The target is a polyketide cyclase/dehydrase from Actinomycetes: MGLTWGTVRRSAVVCGPRGADEVWDRYVRPRRWPEWSPQIRSVDYPAGVLGAGGAGAVRGPLGVRVRFRVVDVDPAGPVRSWSWVVSAAGLRLGLRHTVEAAGTGTRTGLTIEGPAPAVLGYLPIARLALRRLVR

The starting binder is a nanobody, numbered sequentially along its chain rather than by an antibody scheme: EVQLVESGGGVVQPGGSLRLSCAASGFTVNDYADYWYRQAAGIERELIATIGISGRTEYVDSVKGRFTISRDNSENTMYLQMNSLRAEDTGLYYCARVWVIGQIGPYWGQGTLVTVSS

Folding the sequences together gives this model.
């Protein structure tokens, strides 16, 4: 069987008690990503807060380095969102995050699009990270 | 096929104005973030203006208040209105369209030259 991969799109929604402003802050400040993303050790990013067109890299376990570009950041309104593209080994993965208040807590969404093995392999890890993000 | 074509560049005196256009074709969905970059000789391409999926605009400090990015979805065209031009604005200006669900980018134009000189 060949190793040609189709593109798939998957979504997850996670709710938790952490307030929406704090969840948003944890998303848009890359230095905070290791606090809630177990796969992230550090982040190289030239600014304190994400901005459209900004580029950086995530460093994970065993020296793994993944490059990324921020596409869009919308901090306004009842649903805040941001999007980014990550690249490793010639493969690209697109991600869109949403944040909205749910009572005193938060409902956060994630949509991932890209090659099937990358999306399907990462989704459980992403879901775990989102649970940590909102708790 | 996806294409972006810039136009509107030229020679202008300091203090003058130009309007750049970027015509897009081959796209099947409307969820784009659109960007203008500029590149002076010997320098890395600099992002100067963005218009997000929701229409929210952002600018680097060096052009804020002087440049305006806009988009006309009915014409599938984005624009950069450049006012109060300075010599340091000289460079090759590129449009880019980034993150299209179902048509993952970025997609780039070929550039249009802006020269600001007395």
């Amino acid at each position: 069987m060949g190793l040609t991969w189709g593109t798939v799109r998957r979504s997850a929604v996670v709710c938790g008690p952490r307030g929406a402003d704090e969840v948003w802050d944890r998303y848009v400040r890359p230095r905070r990503w290791p606090e809630w993303s177990p796969q992230i050790r550090s982040v190289d990013y030239p600014a304190g807060v994400l901005g459209a067109g900004g580029a950086g890299a995530v460093r994970g376990p065993l020296g793994v380095r993944v490059r990324f570009r921020v596409v869009d950041v919308d901090p306004a309104g009842p649903v805040r969102s941001w999007s980014w593209v990550v690249s490793a080994a010639g493969l690209r993965l697109g991600l869109r995050h949403t944040v909205e208040a749910a009572g005193t807590g938060t409902r956060t969404g994630l949509t991932i699009e890209g090659p099937a093995p990358a999306v399907l392999g990462y989704l459980p890890i992403a879901r775990l990270a989102l649970r940590r993000l909102v708790r | 096929e996806v294409q972006l074509v810039e136009s509107g560049g030229g020679v202008v005196q300091p203090g003058g104005s130009l309007r750049l256009s970027c015509a897009a074709s081959g796209f099947t969905v409307n969820d784009y973030a659109d960007y203008w970059y500029r590149q002076a000789a010997g320098i890395e391409r600099e992002l100067i203006a963005t218009i997000g999926i929701s229409g929210r605009t952002e600018y680097v400090d060096s052009v804020k208040g002087r440049f305006t990015i806009s988009r006309d979805n009915s014409e599938n065209t984005m624009y950069l209105q450049m006012n109060s031009l300075r010599a340091e604005d000289t460079g090759l200006y590129y449009c880019a369209r980034v993150w299209v669900i179902g048509q993952i980018g970025p997609y780039w134009g070929q550039g249009t030259l802006v020269t600001v000189s007395s």

The site consists mostly of β-strands, with some adjoining loops. At the start, the binder's CDR1 lies against target Gly53 and Val71, CDR2 meets target Ala52, Asp72, Asp74 and Pro75, and CDR3 reaches from target Val71 across Arg92, Gly94 and Leu95 to Arg9 and Glu113. All structures here are computed, so every effect on binding is a prediction rather than a measurement. Each mutant is made from, and compared with, the parent sequence, meaning the best design so far.

Might the p.Ile53His/p.Ser54Glu mutant be expected to bind the target more poorly?

Result: Yes, far poorer binding is expected. In the parent's CDR2, Ile53 rests on target Asp72 and hydrogen-bonds to it through the backbone, while Ser54 hydrogen-bonds to target Asp74. The mutant cannot be placed reliably. A glutamate beside two aspartates could be repelled, but the histidine may share the blame.

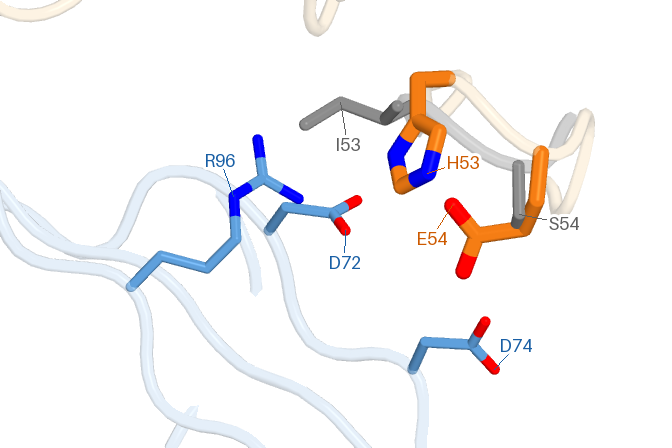
The p.Ile53His/p.Ser54Glu mutant is laid onto the parent's pose, with old side chains gray, new ones orange, and target Asp72, Asp74 and Arg96 blue. Only one of the repeated predictions is pictured each time, with dashes for its possible hydrogen bonds; a bond that most other predictions lack is treated as absent in the text.

Claim: p.Val98Arg is a better predicted binder than the parent sequence. Agree or disagree?

Result: Disagree; it is predicted to bind far worse. Val98 in CDR3 makes a nonpolar contact with target Val71, and with arginine no dependable pose emerges. A long, charged side chain probably fits badly where two small hydrophobic groups meet.

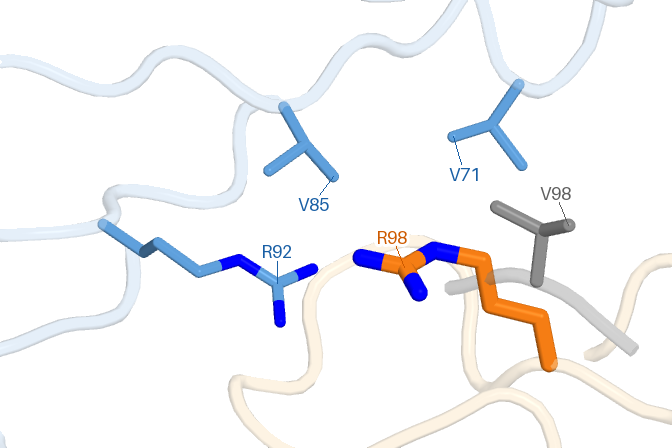
The p.Val98Arg substitution is shown with target Val71, Val85 and Arg92.

A quick question: does p.Tyr35Arg/p.Glu58Ile improve predicted binding?

Result: No, computed binding falls sharply. Tyr35 in CDR1 lies on target Gly53 and hydrogen-bonds to the target backbone at Gly53, Val70 and Val71, whereas Glu58 in CDR2 only grazes target Ala52. The mutant's placement is uncertain. Losing the tyrosine looks the likelier cause, though this pair cannot establish that.

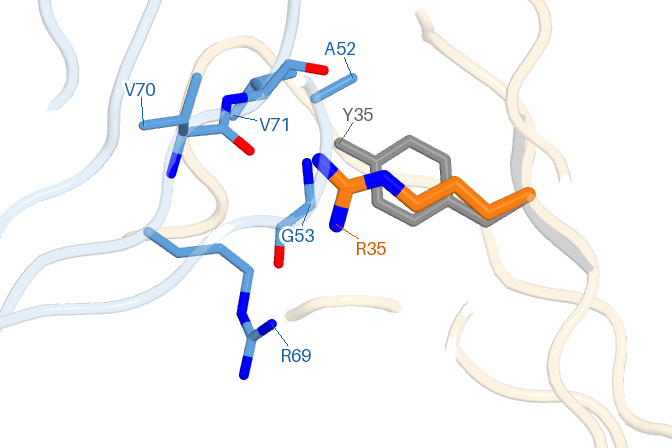
The p.Tyr35Arg substitution is laid onto the parent's pose near target Ala52, Gly53, Arg69, Val70 and Val71.

Could p.Arg56Thr/p.Gly105Val give the binder a tighter modelled hold?

Result: No, a much looser hold is predicted. The parent's Arg56, in CDR2, leans on target Pro75, and its Gly105, in CDR3, makes a backbone hydrogen bond to target Arg92. Threonine has less reach, and valine restricts a backbone that glycine leaves free. Either could matter, and there is no trustworthy pose to consult.

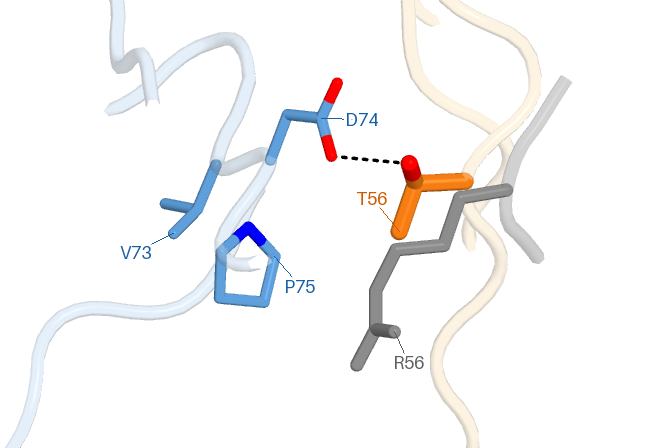
The p.Arg56Thr substitution is shown with target Val73, Asp74 and Pro75.

Is p.Ile53Val predicted to be worse at binding than the parent sequence?

Result: Yes, it is computed to be worse. Valine can offer the same backbone hydrogen bond as isoleucine, but has one less carbon to set against target Asp72. Reduced packing is a plausible cause, although the mutant's contacts remain unresolved.

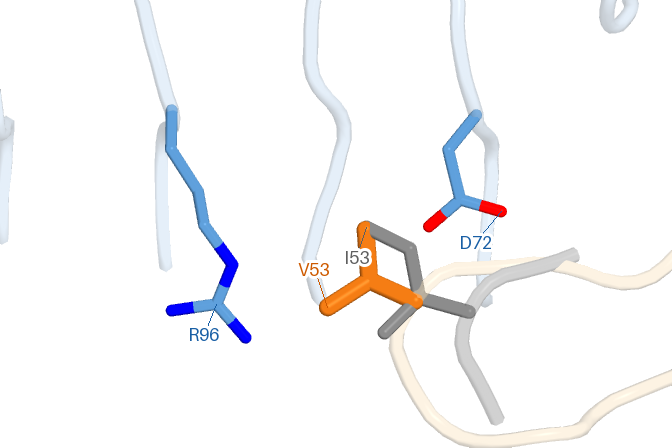
The p.Ile53Val substitution is shown with target Asp72 and Arg96.

Does p.Asp31Glu/p.Gly52Leu lose predicted affinity?

Result: Yes, a loss is expected. Asp31 in CDR1 has no lasting partner on the target, and Gly52 in CDR2 just brushes target Asp72. Leucine may crowd that close approach, but with two substitutions and no reliable pose, this remains an inference.

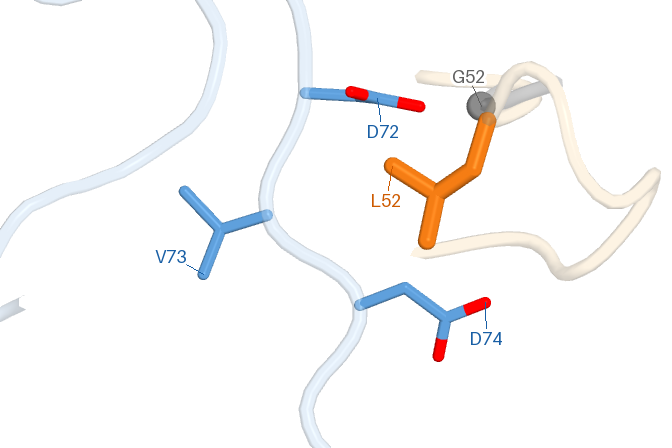
The p.Gly52Leu substitution is shown with target Asp72, Val73 and Asp74.

Might we expect p.Gly52Glu/p.Val98Leu to bind more poorly?

Result: Yes, much poorer binding is expected. Glutamate replaces the binder glycine next to target Asp72, adding bulk and a like charge, while leucine reshapes the side chain facing target Val71. No convincing arrangement of the complex emerges, and either change could be responsible.

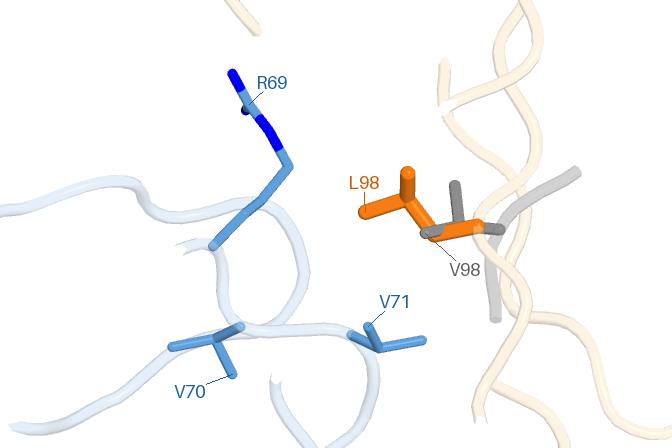
The p.Val98Leu substitution is shown with target Arg69, Val70 and Val71.

Claim: p.Arg56Ser should bind better than the parent sequence. Agree or disagree?

Result: Disagree; predicted binding is worse. Here binder Arg56 changes alone, so the loss belongs to this position. The new pose is uncertain, but serine is probably too short to lie against the ring of target Pro75 as arginine does.

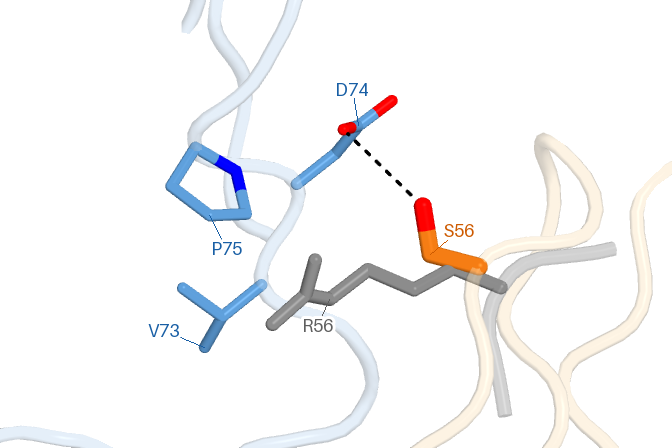
The p.Arg56Ser substitution is shown with target Val73, Asp74 and Pro75.

Quickly, does p.Ile101Phe make for better modelled binding?

Result: Yes, predicted binding rises greatly. Ile101 in CDR3 contacts only target Arg9. Phenylalanine keeps that contact and also reaches target Gly94, Leu95, Arg96, Thr111 and Glu113. Its flat ring seems to suit a patch where glycine leaves room and long neighbouring side chains offer their hydrocarbon stems. This mutant becomes the parent sequence.

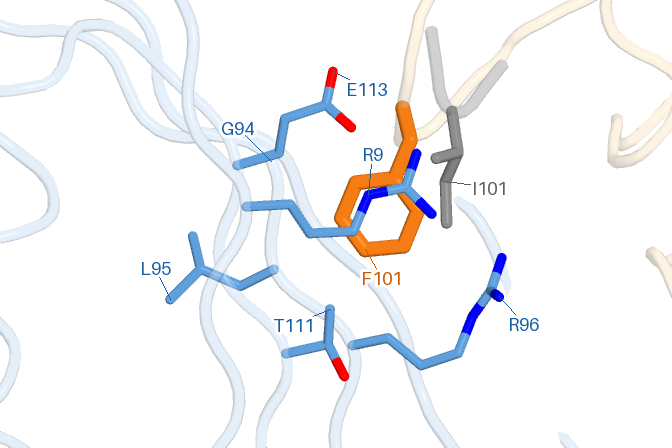
The p.Ile101Phe substitution is shown with target Arg9, Gly94, Leu95, Arg96, Thr111 and Glu113.

Could p.Ser54Tyr tighten the predicted hold?

Result: No, the modelled hold stays similar. Binder Ser54's hydrogen bond to target Asp74 gives way to glancing tyrosine contacts with target Asp72, Asp74, Ser81 and Arg96, and binder Tyr35 picks up target Ala52. These gains may offset the lost bond. The parent keeps its serine.

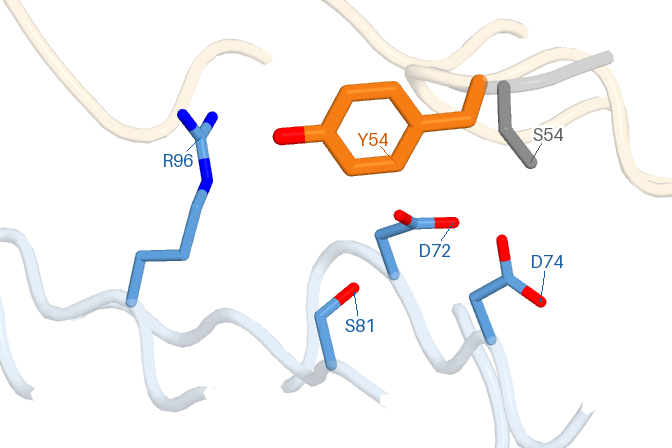
The p.Ser54Tyr substitution is shown with target Asp72, Asp74, Ser81 and Arg96.

Is p.Phe101Gln a worse predicted binder than the parent sequence?

Result: Yes, it is computed to be far worse. The ring's broad contact across the target strands shrinks to a light touch on target Glu113. Flexible, polar glutamine apparently cannot fill the same space. Elsewhere, binder Tyr37 gains a hydrogen bond to target Arg69 and binder Ile104 meets target Val85, without making up the loss.

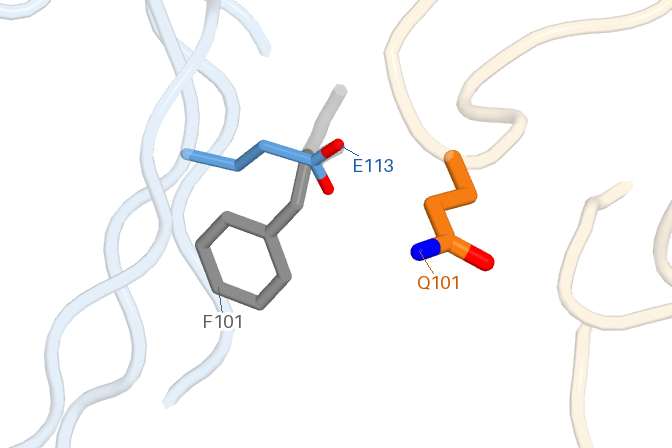
The p.Phe101Gln substitution is shown near target Glu113, with the old binder laid onto the new pose.

Does p.Asp31Gln/p.Gly105Gln lose computed affinity?

Result: Yes, predicted affinity drops. In the current parent, Asp31 skims target Arg96, and Gly105 no longer has a steady target contact. In the mutant, Gln31 has no regular partner and Gln105 grazes target Arg92. Such small contact changes do not explain the loss.

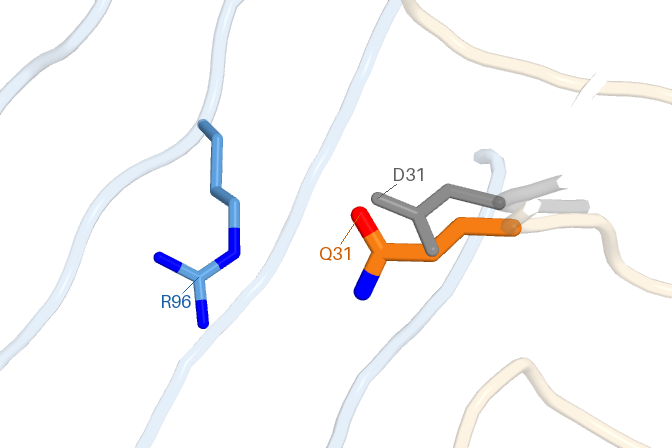
The p.Asp31Gln substitution is shown with target Arg96.

Might p.Thr50Leu/p.Gly105Arg be expected to bind less well?

Result: Yes, poorer binding is expected. Leucine at CDR2 position 50 sits against target Ala52 just as threonine does, and binder position 105 stays without a consistent partner, so the contacts offer no explanation. Every mutant replacing Gly105 so far fares worse, perhaps because CDR3 needs its flexibility, but each carries a second substitution.

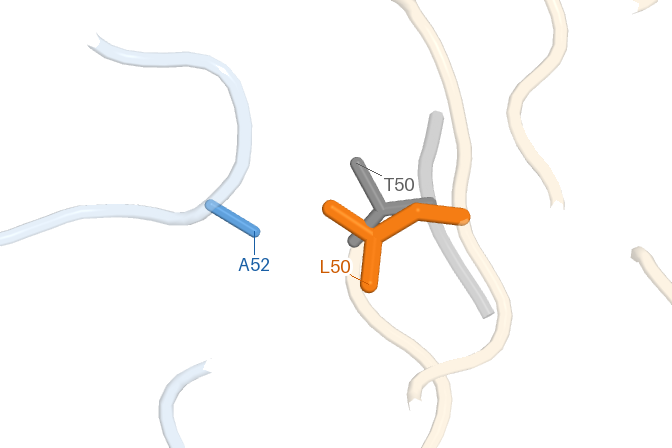
The p.Thr50Leu substitution is shown with target Ala52.

Claim: p.Phe101Asp beats the parent sequence in predicted binding. Agree or disagree?

Result: Disagree; it is modelled to bind far worse. Target Arg9 and Arg96 might look like partners for a carboxylate, yet of all the ring's contacts, aspartate retains only a faint one with the like-charged target Glu113. New contacts from binder Ile104 to target Val85 and Leu93 do not compensate. As with glutamine, the loss of a broad nonpolar surface is the likely cause.

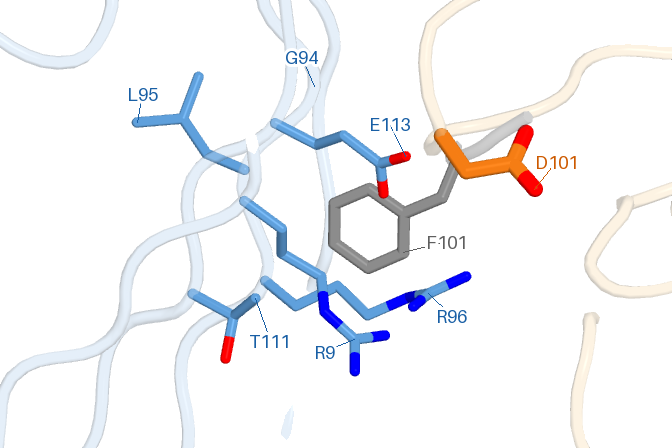
The p.Phe101Asp substitution is shown with target Arg9, Gly94, Leu95, Arg96, Thr111 and Glu113.

A quick one: does p.Ser54Thr improve computed binding?

Result: Yes, predicted binding goes up. Threonine preserves serine's hydrogen bond to target Asp74 and also packs against that residue, plausibly through its extra methyl group. Where tyrosine trades the bond for other contacts, threonine has both. This mutant becomes the parent sequence.

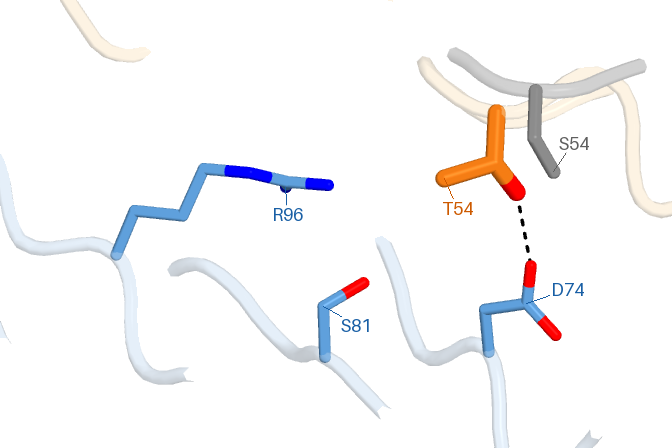
The p.Ser54Thr substitution is shown with target Asp74, Ser81 and Arg96.

Could p.Val29Ser/p.Pro106Glu give a tighter modelled hold?

Result: Yes, a tighter hold is predicted. Pro106 in CDR3 has no steady partner, whereas glutamate lies against target Arg69 and forms a salt bridge with it. Position 29 in CDR1 makes no lasting contact with either side chain. The charge pair is an attractive explanation, but neither substitution is tested alone.

The wider interface also shifts. Binder Ala33, Tyr35 and Ile104 gain contacts with target Val71, Ala52 and Val85, respectively. Binder Tyr35 loses its hydrogen bond to the backbone of target Gly53, binder Trp99 loses its backbone bond to target Arg92, and binder Val100 leaves target Val71. Both substitutions enter the parent sequence.

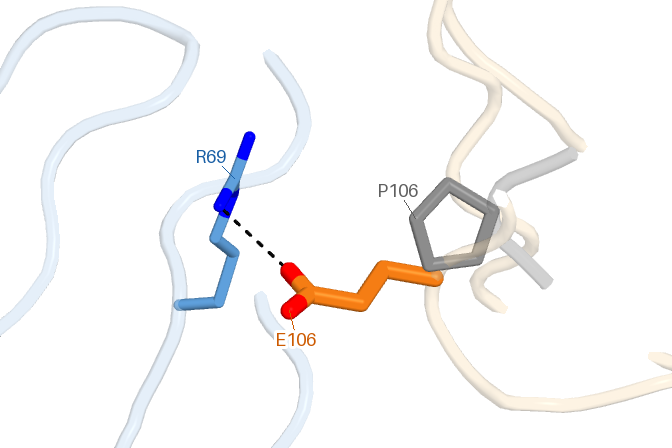
The p.Pro106Glu substitution is shown with target Arg69.

Is p.Tyr35Leu expected to bind worse than the parent sequence?

Result: Yes, predicted binding is worse. Leucine still rests on target Gly53, but loses tyrosine's contact with target Ala52 and its hydrogen bond to the backbone of target Val71, suggesting that the hydroxyl-bearing ring matters. Binder Leu47, Val98 and Val100 gain contacts with target Gly53, Arg69 and Val71, respectively, while binder Ile53 parts from target Arg96 and binder Ile104 from target Leu93 and Gly94. Tyrosine stays.

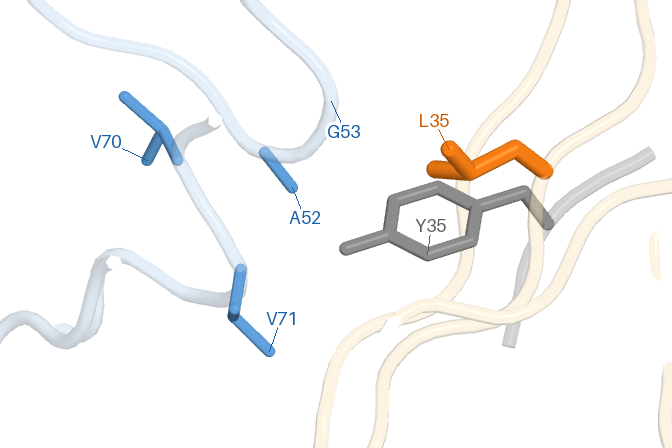
The p.Tyr35Leu substitution is shown with target Ala52, Gly53, Val70 and Val71.

The best design overall carries p.Val29Ser/p.Ser54Thr/p.Ile101Phe/p.Pro106Glu. It is predicted to bind far better than the start, and its interface is modelled with confidence.

Its sequence is: EVQLVESGGGVVQPGGSLRLSCAASGFTSNDYADYWYRQAAGIERELIATIGITGRTEYVDSVKGRFTISRDNSENTMYLQMNSLRAEDTGLYYCARVWVFGQIGEYWGQGTLVTVSS

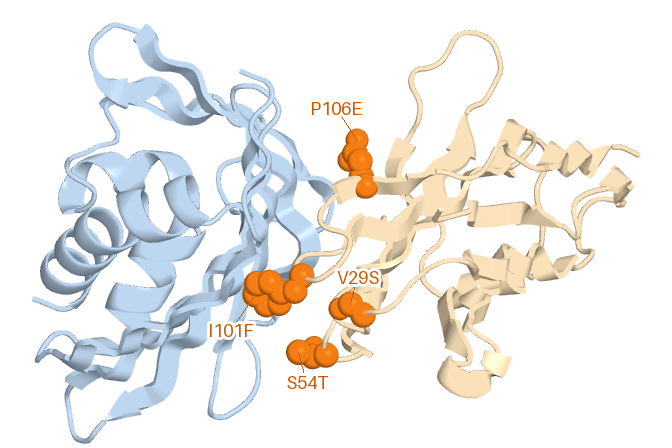
The whole final complex is shown with the target pale blue, the binder pale orange, and side chains that differ from the start as orange spheres.

What, then, does this target want from a binder? Most clearly, the predictions favor phenylalanine at binder position 101, covering target Gly94 among Arg9, Arg96, Thr111 and Glu113. Binder Val100 and Ile104 extend the nonpolar contact, and the backbones of binder Gly102 and Ile104 hydrogen-bond to target Glu113 and Arg92. Around target Val71, the predictions favor a compact valine at binder position 98 and a tyrosine at 35 that can reach the target backbone.

In CDR2, they favor isoleucine at 53 against target Asp72, threonine at 54 to bond and pack with target Asp74, and a long arginine at 56 over target Pro75. A binder glutamate at 106, facing target Arg69, is also favored, at least alongside binder Ser29.

On the binder, the predictions argue against glutamine or aspartate at 101, arginine at 98, leucine at 35, and shorter side chains at 53 or 56. More tentatively, since the evidence comes only from paired substitutions, they favor leaving the glycines at binder positions 52 and 105 in place.